The target was Glutaredoxin 2 from Actinomycetes.

Target sequence: MKATLGITLIGRQGCHLCEEAQNILAGVIARFAAENPLIEYVIDDVDVDSDLELRDKYSDEVPVLLINGQQVAFLKFDADRIYSRLGDFAKN

Starting antibody Fv, with the heavy and light chains each numbered sequentially: VH: QVQLVQSGAEVKKPGASVKVSCKVSGYTLRARLTHWVRQAPGKGLEWMGGFDVLEFKTIYAQKFQGRVTMTEDTSTDTAYMELSSLRSEDTAVYYCATRNPGSRGLYTLDPWGQGTLVTVSS VL: QSVVTQPPSVSAAPGQKVTISCSGSSSNIGGNSVSWYQQLPGTAPKLLIYDDNERPSGIPDRFSGSKSGTSATLGITGLQTGDEADYYCGTWDSSLKAYVFGGGTKLTVL

Co-folded model of the target and the binder:
Amino acid sequence: MKATLGITLIGRQGCHLCEEAQNILAGVIARFAAENPLIEYVIDDVDVDSDLELRDKYSDEVPVLLINGQQVAFLKFDADRIYSRLGDFAKN
Amino acid sequence: QVQLVQSGAEVKKPGASVKVSCKVSGYTLRARLTHWVRQAPGKGLEWMGGFDVLEFKTIYAQKFQGRVTMTEDTSTDTAYMELSSLRSEDTAVYYCATRNPGSRGLYTLDPWGQGTLVTVSS
Amino acid sequence: QSVVTQPPSVSAAPGQKVTISCSGSSSNIGGNSVSWYQQLPGTAPKLLIYDDNERPSGIPDRFSGSKSGTSATLGITGLQTGDEADYYCGTWDSSLKAYVFGGGTKLTVL
Repeated sequence: MKATLGITLIGRQGCHLCEEAQNILAGVIARFAAENPLIEYVIDDVDVDSDLELRDKYSDEVPVLLINGQQVAFLKFDADRIYSRLGDFAKN
Repeated sequence: QVQLVQSGAEVKKPGASVKVSCKVSGYTLRARLTHWVRQAPGKGLEWMGGFDVLEFKTIYAQKFQGRVTMTEDTSTDTAYMELSSLRSEDTAVYYCATRNPGSRGLYTLDPWGQGTLVTVSS
Repeated sequence: QSVVTQPPSVSAAPGQKVTISCSGSSSNIGGNSVSWYQQLPGTAPKLLIYDDNERPSGIPDRFSGSKSGTSATLGITGLQTGDEADYYCGTWDSSLKAYVFGGGTKLTVL
């Protein structure tokens, strides 16, 4: 119990794929948290256009999902794949 | 209500080290998101370092690289800043602040601790 | 000698309005989100504006923020004596790889 998962969703205002990704991610997090109730989560939702670093790295790839700073998904999210990756990071 | 409560004032001699604590209380684990800012008497705010959400690691202002270490203890929700090789110019109020996850930008600091005065005198 | 500059002081009478400018470059204000902080005498800074123009809960709408090019502006209307404070803008500088504050502006309400 002690694992903290940093979950960062990088999106853009008015982005349909970003809205879909947010909905998929919310469902995956809810399912994962129900099965892993002792893990703590830091959930960030950031705008790719707010900062130069974000624009330089992700502007053409949004939505982007980072888990603990590592990119695990972009554009179209797959709920089962993301669930699996949450499990991989939580093993630390 | 998230609150940051810092350790008490310290008096140090040049060449010593100081470690300031910042207890994060409330319902969120925000010690990881902590940044440290100092303010010399009568001067402005100076960022020392903090958590980089994109790299998922702590980064330091170049001025303090090699002298500062910022850590956290997630079991107690406490962040720490340790500054070594103290000089009289390091006399300042040291603030912790958290990165606000509700903002769309990366570096919004809210809330702030009450500050810790560190006096370095010979 | 901050890479982001502010006037050192501004003043106006109660009930009036002021603006406080924050001037930088494309590597800081021009490319990155800007926050404004209020520091009342003897206290810690407090977030006043974030994401260029958003107010946290509890900040009255007489405080406003805007950004154009490489300049940001804090607007305060309906000045009150309790608004006397130092005001700092803050933003990331992508060239320095550091968070930077403006030098601060002392607001006096006369």

All structures and binding effects described here were predicted by computation, and none was measured experimentally.

The first candidate was heavy Arg30Asn, replacing a CDR-H1 arginine that had no stable contact with the target. Computed binding went up, and the change was kept. Asn30 hydrogen-bonded to target Glu40 and packed against Val42, while heavy Leu29 lost its contact with Glu40. The shorter side chain probably fitted better against this target strand.

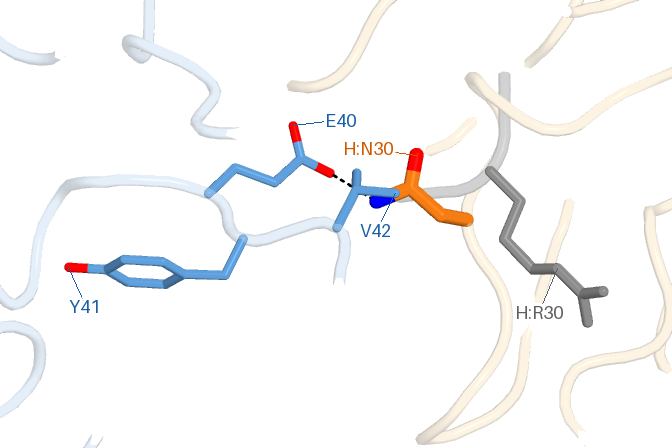
Heavy Arg30Asn beside target Glu40, Tyr41 and Val42, with the old side chain gray, the new one orange and the target residues blue. Throughout, dashed lines are the polar contacts of just the one model drawn; the text follows the consensus of the predictions, so the two can differ.

Next came heavy Phe56Leu + light Gly31Glu. Phe56 in CDR-H2 had rested on target Gly6 and Asn68, and the backbone of Gly31 in CDR-L1 had hydrogen-bonded to target Leu52 and Arg55. The pair was predicted to be strongly deleterious and was dropped. No reliable pose emerged to explain why. Losing either the broad aromatic face or glycine's backbone flexibility could have been responsible.

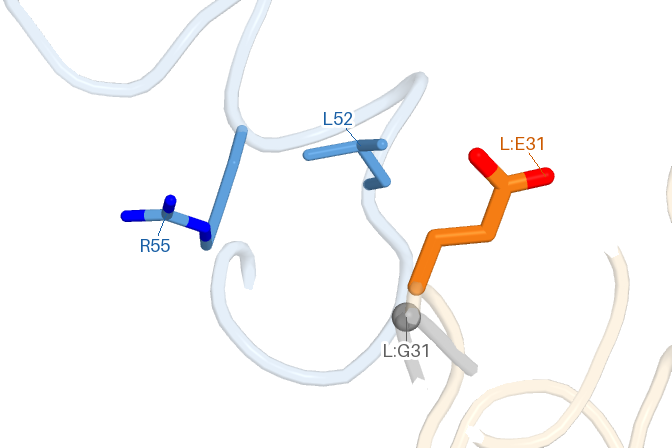
Light Gly31Glu with target Leu52 and Arg55.

Heavy Ala31Arg changed a CDR-H1 residue that lacked a consistent target partner. It was expected to help and joined Asn30 in the best design so far. Arg31 lay against target Glu40 and Val42 and formed a backbone-to-backbone hydrogen bond with Tyr41. Heavy Leu29 now reached target Tyr41 and Ile43, and heavy Asn30 traded its Glu40 hydrogen bond for one to the Ile43 backbone. The gain likely reflected the whole loop settling along the strand.

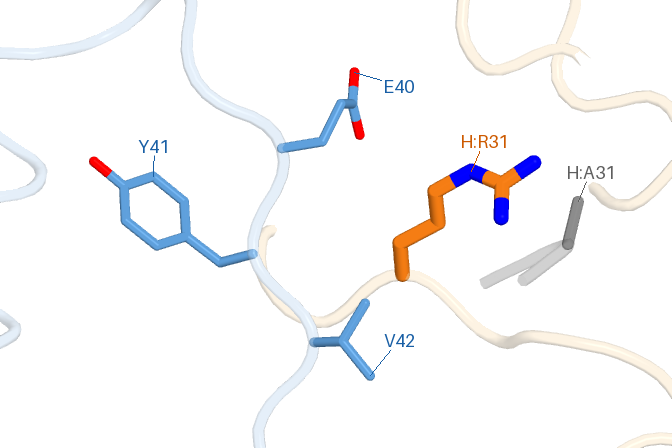
Heavy Ala31Arg near target Glu40, Tyr41 and Val42, with the previous binder overlaid on the new pose.

In heavy Leu54Met + Pro101Leu, the CDR-H2 leucine had contacted target Glu53 and Leu54, and the CDR-H3 proline had only grazed target Ile43 and Asp44. Computed binding went down, so neither change was kept. Met54 retained both partners, Leu101 packed against target Asp44, and light Trp92 and Ser94 gained hydrogen bonds to target Glu53. These added contacts did not explain the decline.

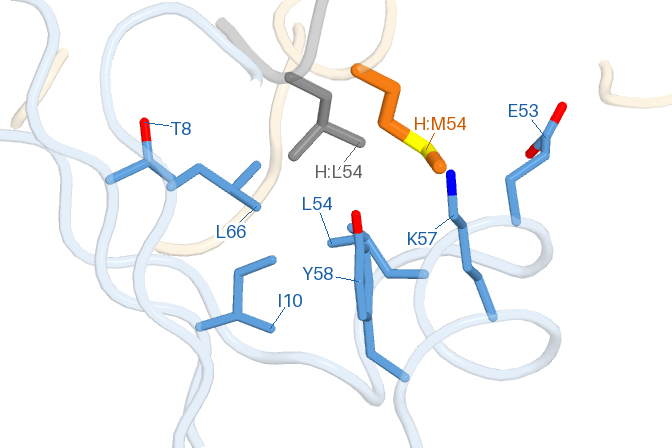
Heavy Leu54Met among target residues including Glu53, Leu54, Lys57 and Leu66.

Heavy Arg31Tyr + Arg104His replaced the new CDR-H1 arginine, lying along target Glu40 to Val42, and a CDR-H3 arginine that had formed a salt bridge with target Asp47. This was expected to hurt badly and was discarded. His104 preserved the backbone hydrogen bonds to target Asp47 and Ser50 but lost the salt bridge. Tyr31 touched only target Glu40, and heavy Leu29 and Asn30 let go of target Ile43. Both the reduced positive charge against an acidic surface and the loosened CDR-H1 may have contributed.

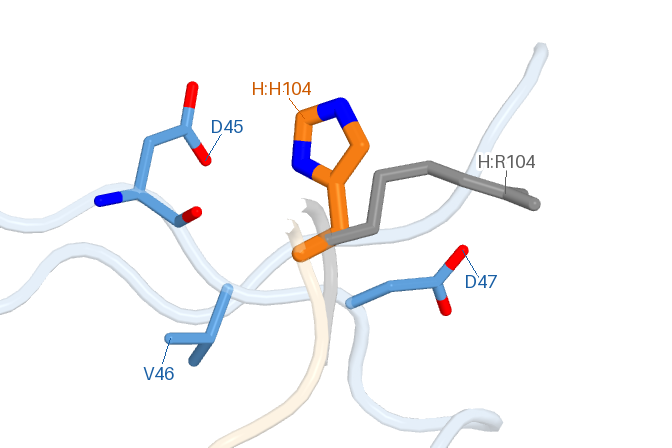
Heavy Arg104His with target Asp45, Val46 and Asp47.

Heavy Arg99Ala + Arg104Lys altered the CDR-H3 residues that had made salt bridges to target Asp44 and Asp47, respectively. Computed binding went down sharply, and both arginines stayed. The complex could not be modelled with confidence. Alanine cannot form a salt bridge, and lysine lacks arginine's broad hydrogen-bonding group, so either change could have been costly.

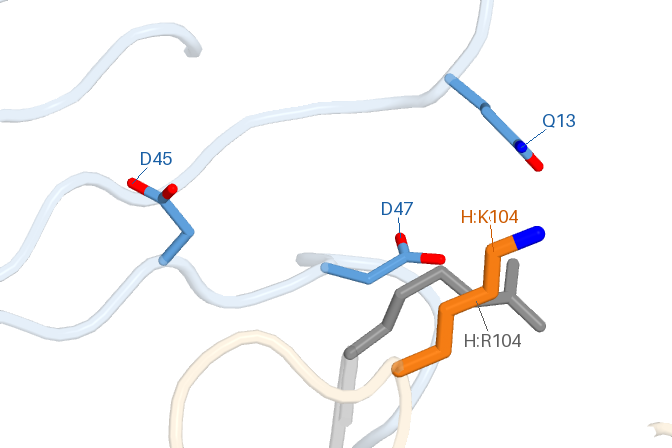
Heavy Arg104Lys with target Gln13, Asp45 and Asp47.

Heavy Leu29Met exchanged the CDR-H1 leucine that sat against target Tyr41 and Ile43. It was predicted to be neutral and was not adopted. Met29 held only Tyr41, while heavy Val53 picked up target Thr8 and light Ser94 picked up target Leu52. These small shifts may have cancelled out.

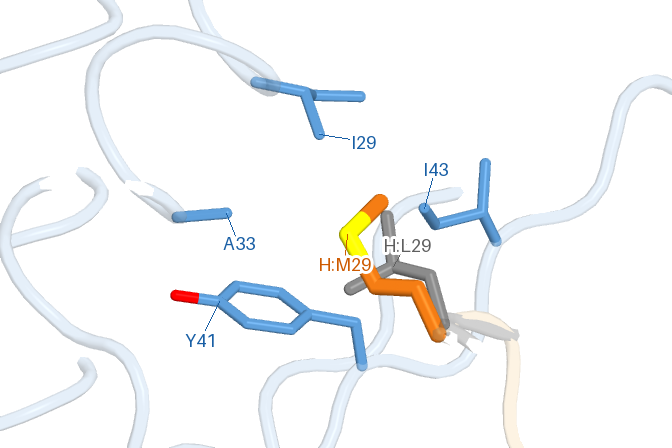
Heavy Leu29Met facing target Ile29, Ala33, Tyr41 and Ile43.

Heavy Leu29Phe + Val53Ile changed that same leucine along with a CDR-H2 valine that had just brushed target Thr8 and Asp44. The pair was predicted to be beneficial, and both changes entered the best design so far. Phe29 kept target Tyr41 and Ile43 and extended to Ile29 and Ala33 on a target helix. Ile53 packed against target Asp44, although heavy Leu106 lost target Val46. The larger ring plausibly filled a hydrophobic patch between helix and strand, but neither change was tested alone.

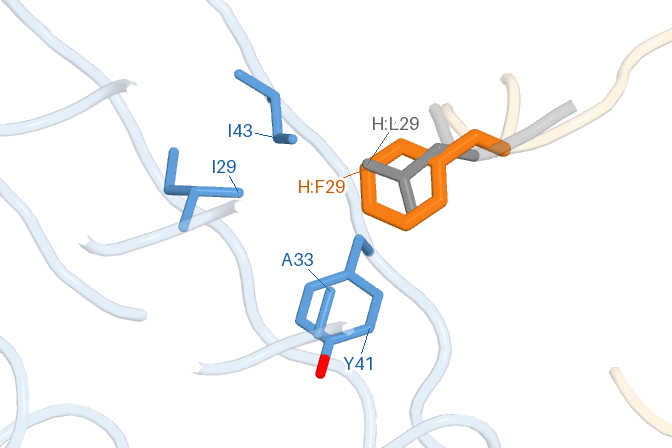
Heavy Leu29Phe facing target Ile29, Ala33, Tyr41 and Ile43.

The following candidate was heavy Asn30Val + Gly105Asn. Asn30 had packed against target Ile43 and hydrogen-bonded to its backbone, while Gly105 in CDR-H3 had skimmed target Val46, Ser50 and Asp51. It was expected to hurt and was set aside. Val30 kept the packing without the hydrogen bond, Asn105 made only faint contact, and the salt bridge from heavy Glu55 to target Lys57 disappeared. The missing polar contacts were a possible cause, as was a less flexible CDR-H3.

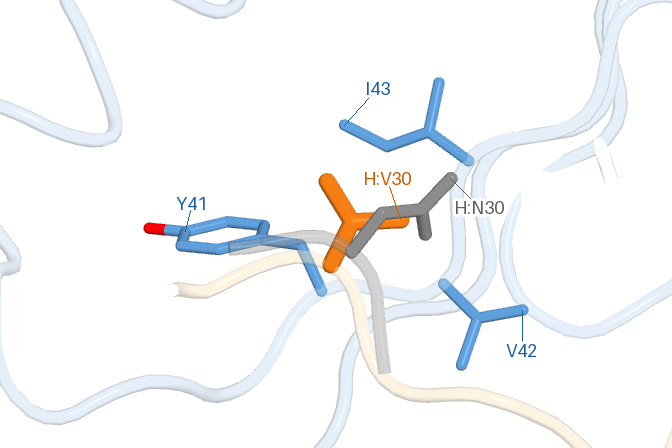
Heavy Asn30Val alongside target Tyr41, Val42 and Ile43.

Light Trp92Phe shrank a CDR-L3 ring that had been in marginal contact with target Asp51. Computed binding held about level, and tryptophan stayed. Phe92 had no persistent target contact, suggesting that this ring contributed little directly.

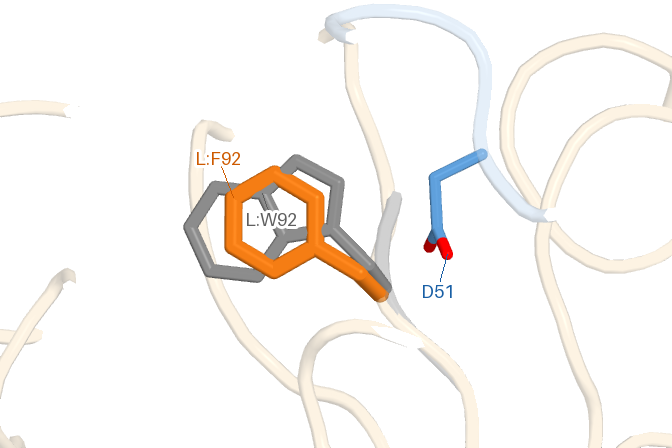
Light Trp92Phe near target Asp51.

Heavy Leu54Glu put a negative charge where leucine had leaned on target Glu53 and Leu54. The change was predicted to be highly deleterious and was rejected. The antibody took a different pose, with Glu54 against target Lys76. Repulsion from target Glu53, or the cost of burying a charge, probably disfavored the original arrangement.

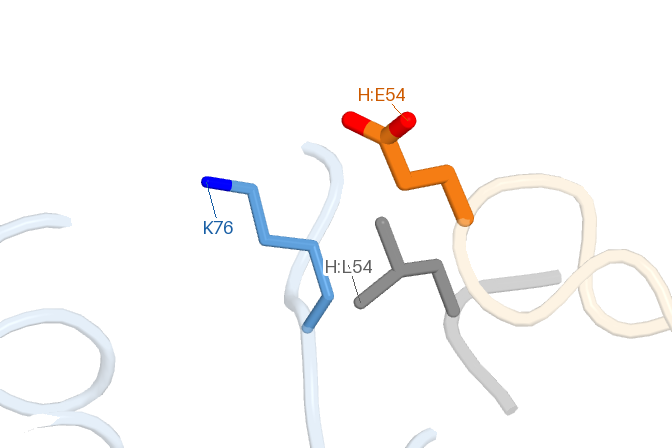
Heavy Leu54Glu and target Lys76, with the previous binder overlaid on the new pose.

Heavy Leu54Asn + light Ser94Thr replaced the same leucine and a CDR-L3 serine at the fringe of target Leu52. The predicted effect was neutral, and neither change was carried forward. Asn54 touched the target only lightly, Thr94 packed against target Leu52, and heavy Glu55 lost its salt bridge. Heavy position 54 apparently tolerated an uncharged polar residue, though Thr94 may have offset a loss.

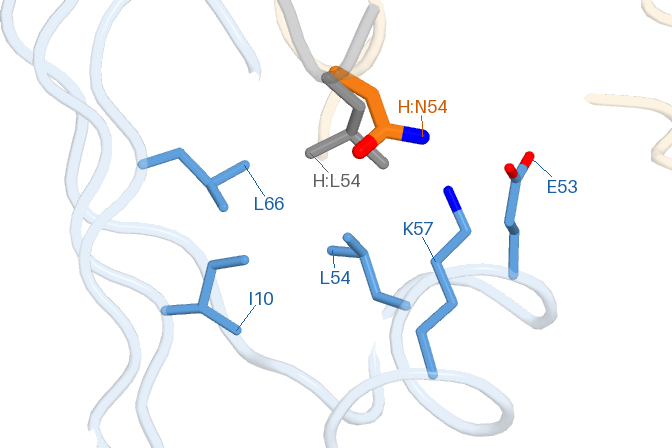
Heavy Leu54Asn with target Ile10, Glu53, Leu54, Lys57 and Leu66.

Heavy Tyr27Trp + light Gly31Asn involved a CDR-H1 tyrosine that had scarcely reached target Glu40 and the glycine whose backbone bonded to target Leu52 and Arg55. Computed binding was essentially unchanged, so the pair was left out. Trp27 remained peripheral. Asn31 kept both backbone bonds and added packing with Leu52 and a side-chain hydrogen bond to Arg55. Glycine therefore seemed dispensable here, and the new polar contact may only have repaid the cost of displacing water.

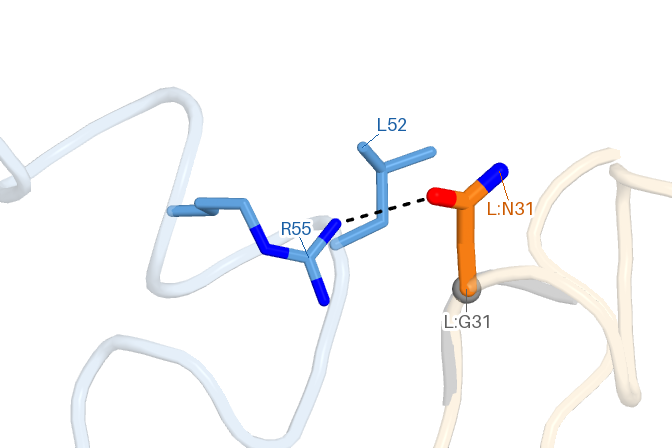
Light Gly31Asn with target Leu52 and Arg55.

Light Ser27Leu changed a CDR-L1 serine in glancing contact with target Leu52. It was expected neither to help nor to hurt and was not kept. Leucine made equally little contact, probably sitting too far out to bury its hydrophobic surface.

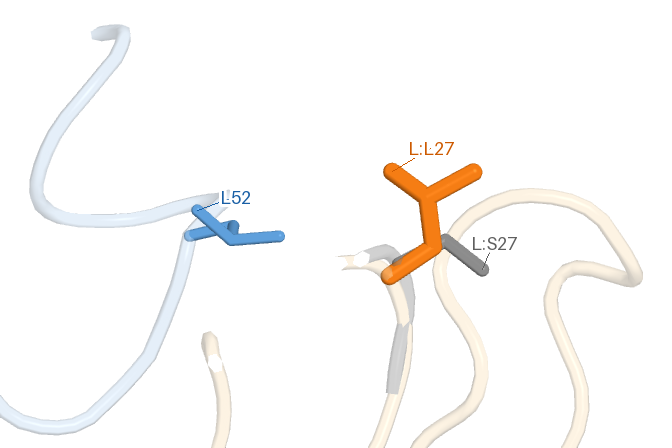
Light Ser27Leu near target Leu52.

Light Ser26Val altered the adjacent serine, also at the edge of target Leu52. It was predicted to be neutral, and serine remained. Valine hardly engaged the target, consistent with a position on the rim of the interface.

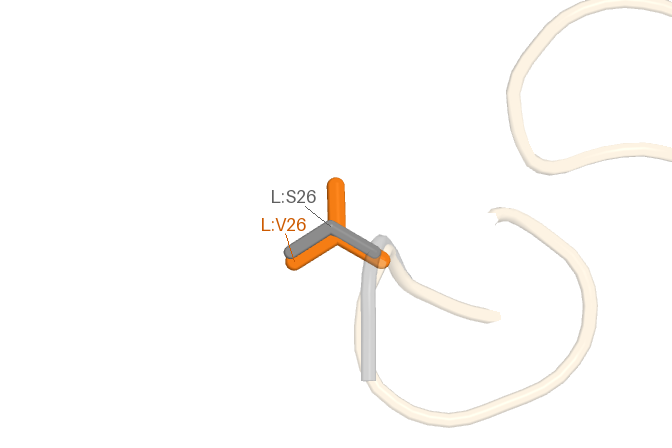
Light Ser26Val, with no target residue close enough to be drawn.

Heavy Ile53Asn made a polar residue of the isoleucine lying against target Asp44. Computed binding stayed about the same, and isoleucine was retained. Asn53 packed against target Gly6 and Val42 and hydrogen-bonded to Asp44 and the Val42 backbone. Those bonds may have roughly balanced the penalty for burying an amide.

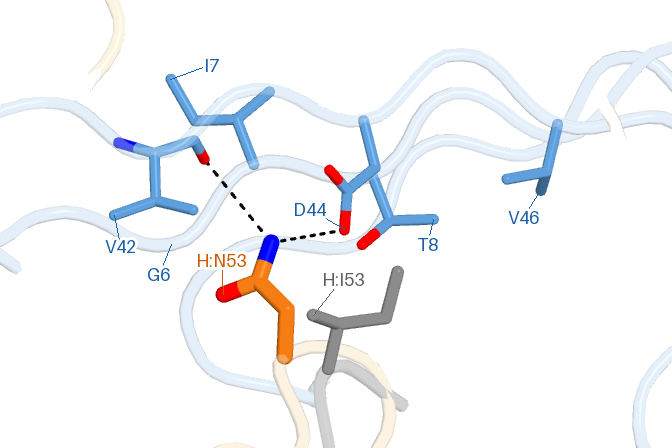
Heavy Ile53Asn among target residues including Gly6, Thr8, Val42 and Asp44.

The best design overall carried heavy Leu29Phe + Arg30Asn + Ala31Arg + Val53Ile. Its computed binding was far above that of the starting antibody, and its interface was modelled with confidence.

Final sequence: VH: QVQLVQSGAEVKKPGASVKVSCKVSGYTFNRRLTHWVRQAPGKGLEWMGGFDILEFKTIYAQKFQGRVTMTEDTSTDTAYMELSSLRSEDTAVYYCATRNPGSRGLYTLDPWGQGTLVTVSS VL: QSVVTQPPSVSAAPGQKVTISCSGSSSNIGGNSVSWYQQLPGTAPKLLIYDDNERPSGIPDRFSGSKSGTSATLGITGLQTGDEADYYCGTWDSSLKAYVFGGGTKLTVL

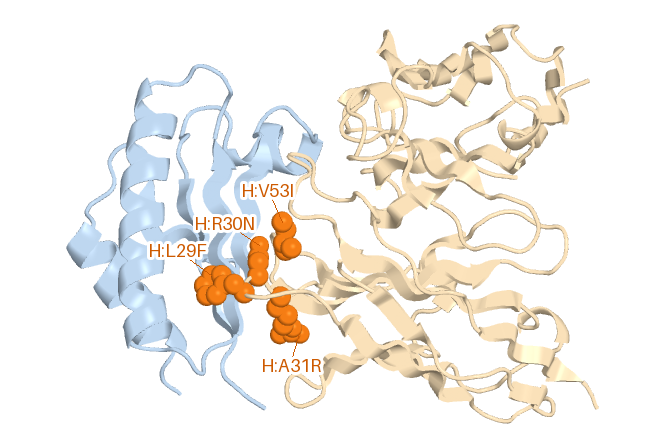
The whole final complex, with the target pale blue, the binder pale orange and the side chains that differ from the start as orange spheres.

The predictions favored a CDR-H1 fitted along the target strand from Glu40 to Ile43. That meant an aromatic ring at heavy 29 reaching the neighboring helix, a short hydrogen-bonding side chain at heavy 30, and arginine at heavy 31, its backbone paired with target Tyr41. They also favored keeping heavy Arg99 and Arg104 against the target's acidic stretch, where their final salt bridges were to Asp44 and Asp45. Heavy Phe56 and Leu106 supplied packing, and light residues 31 to 33 hydrogen-bonded to the target backbone at Ser50 and Leu52. Heavy 53 accepted either isoleucine or asparagine.

The clearest thing to avoid, according to the predictions, was a negative charge at heavy 54. Paired changes also argued, less specifically, against replacing the CDR-H3 arginines, heavy Asn30 or heavy Phe56, against glutamate at light 31, and against enlarging heavy Pro101 or Gly105. Changes at the rim offered no predicted gain, and extra hydrogen bonds did not reliably raise computed binding.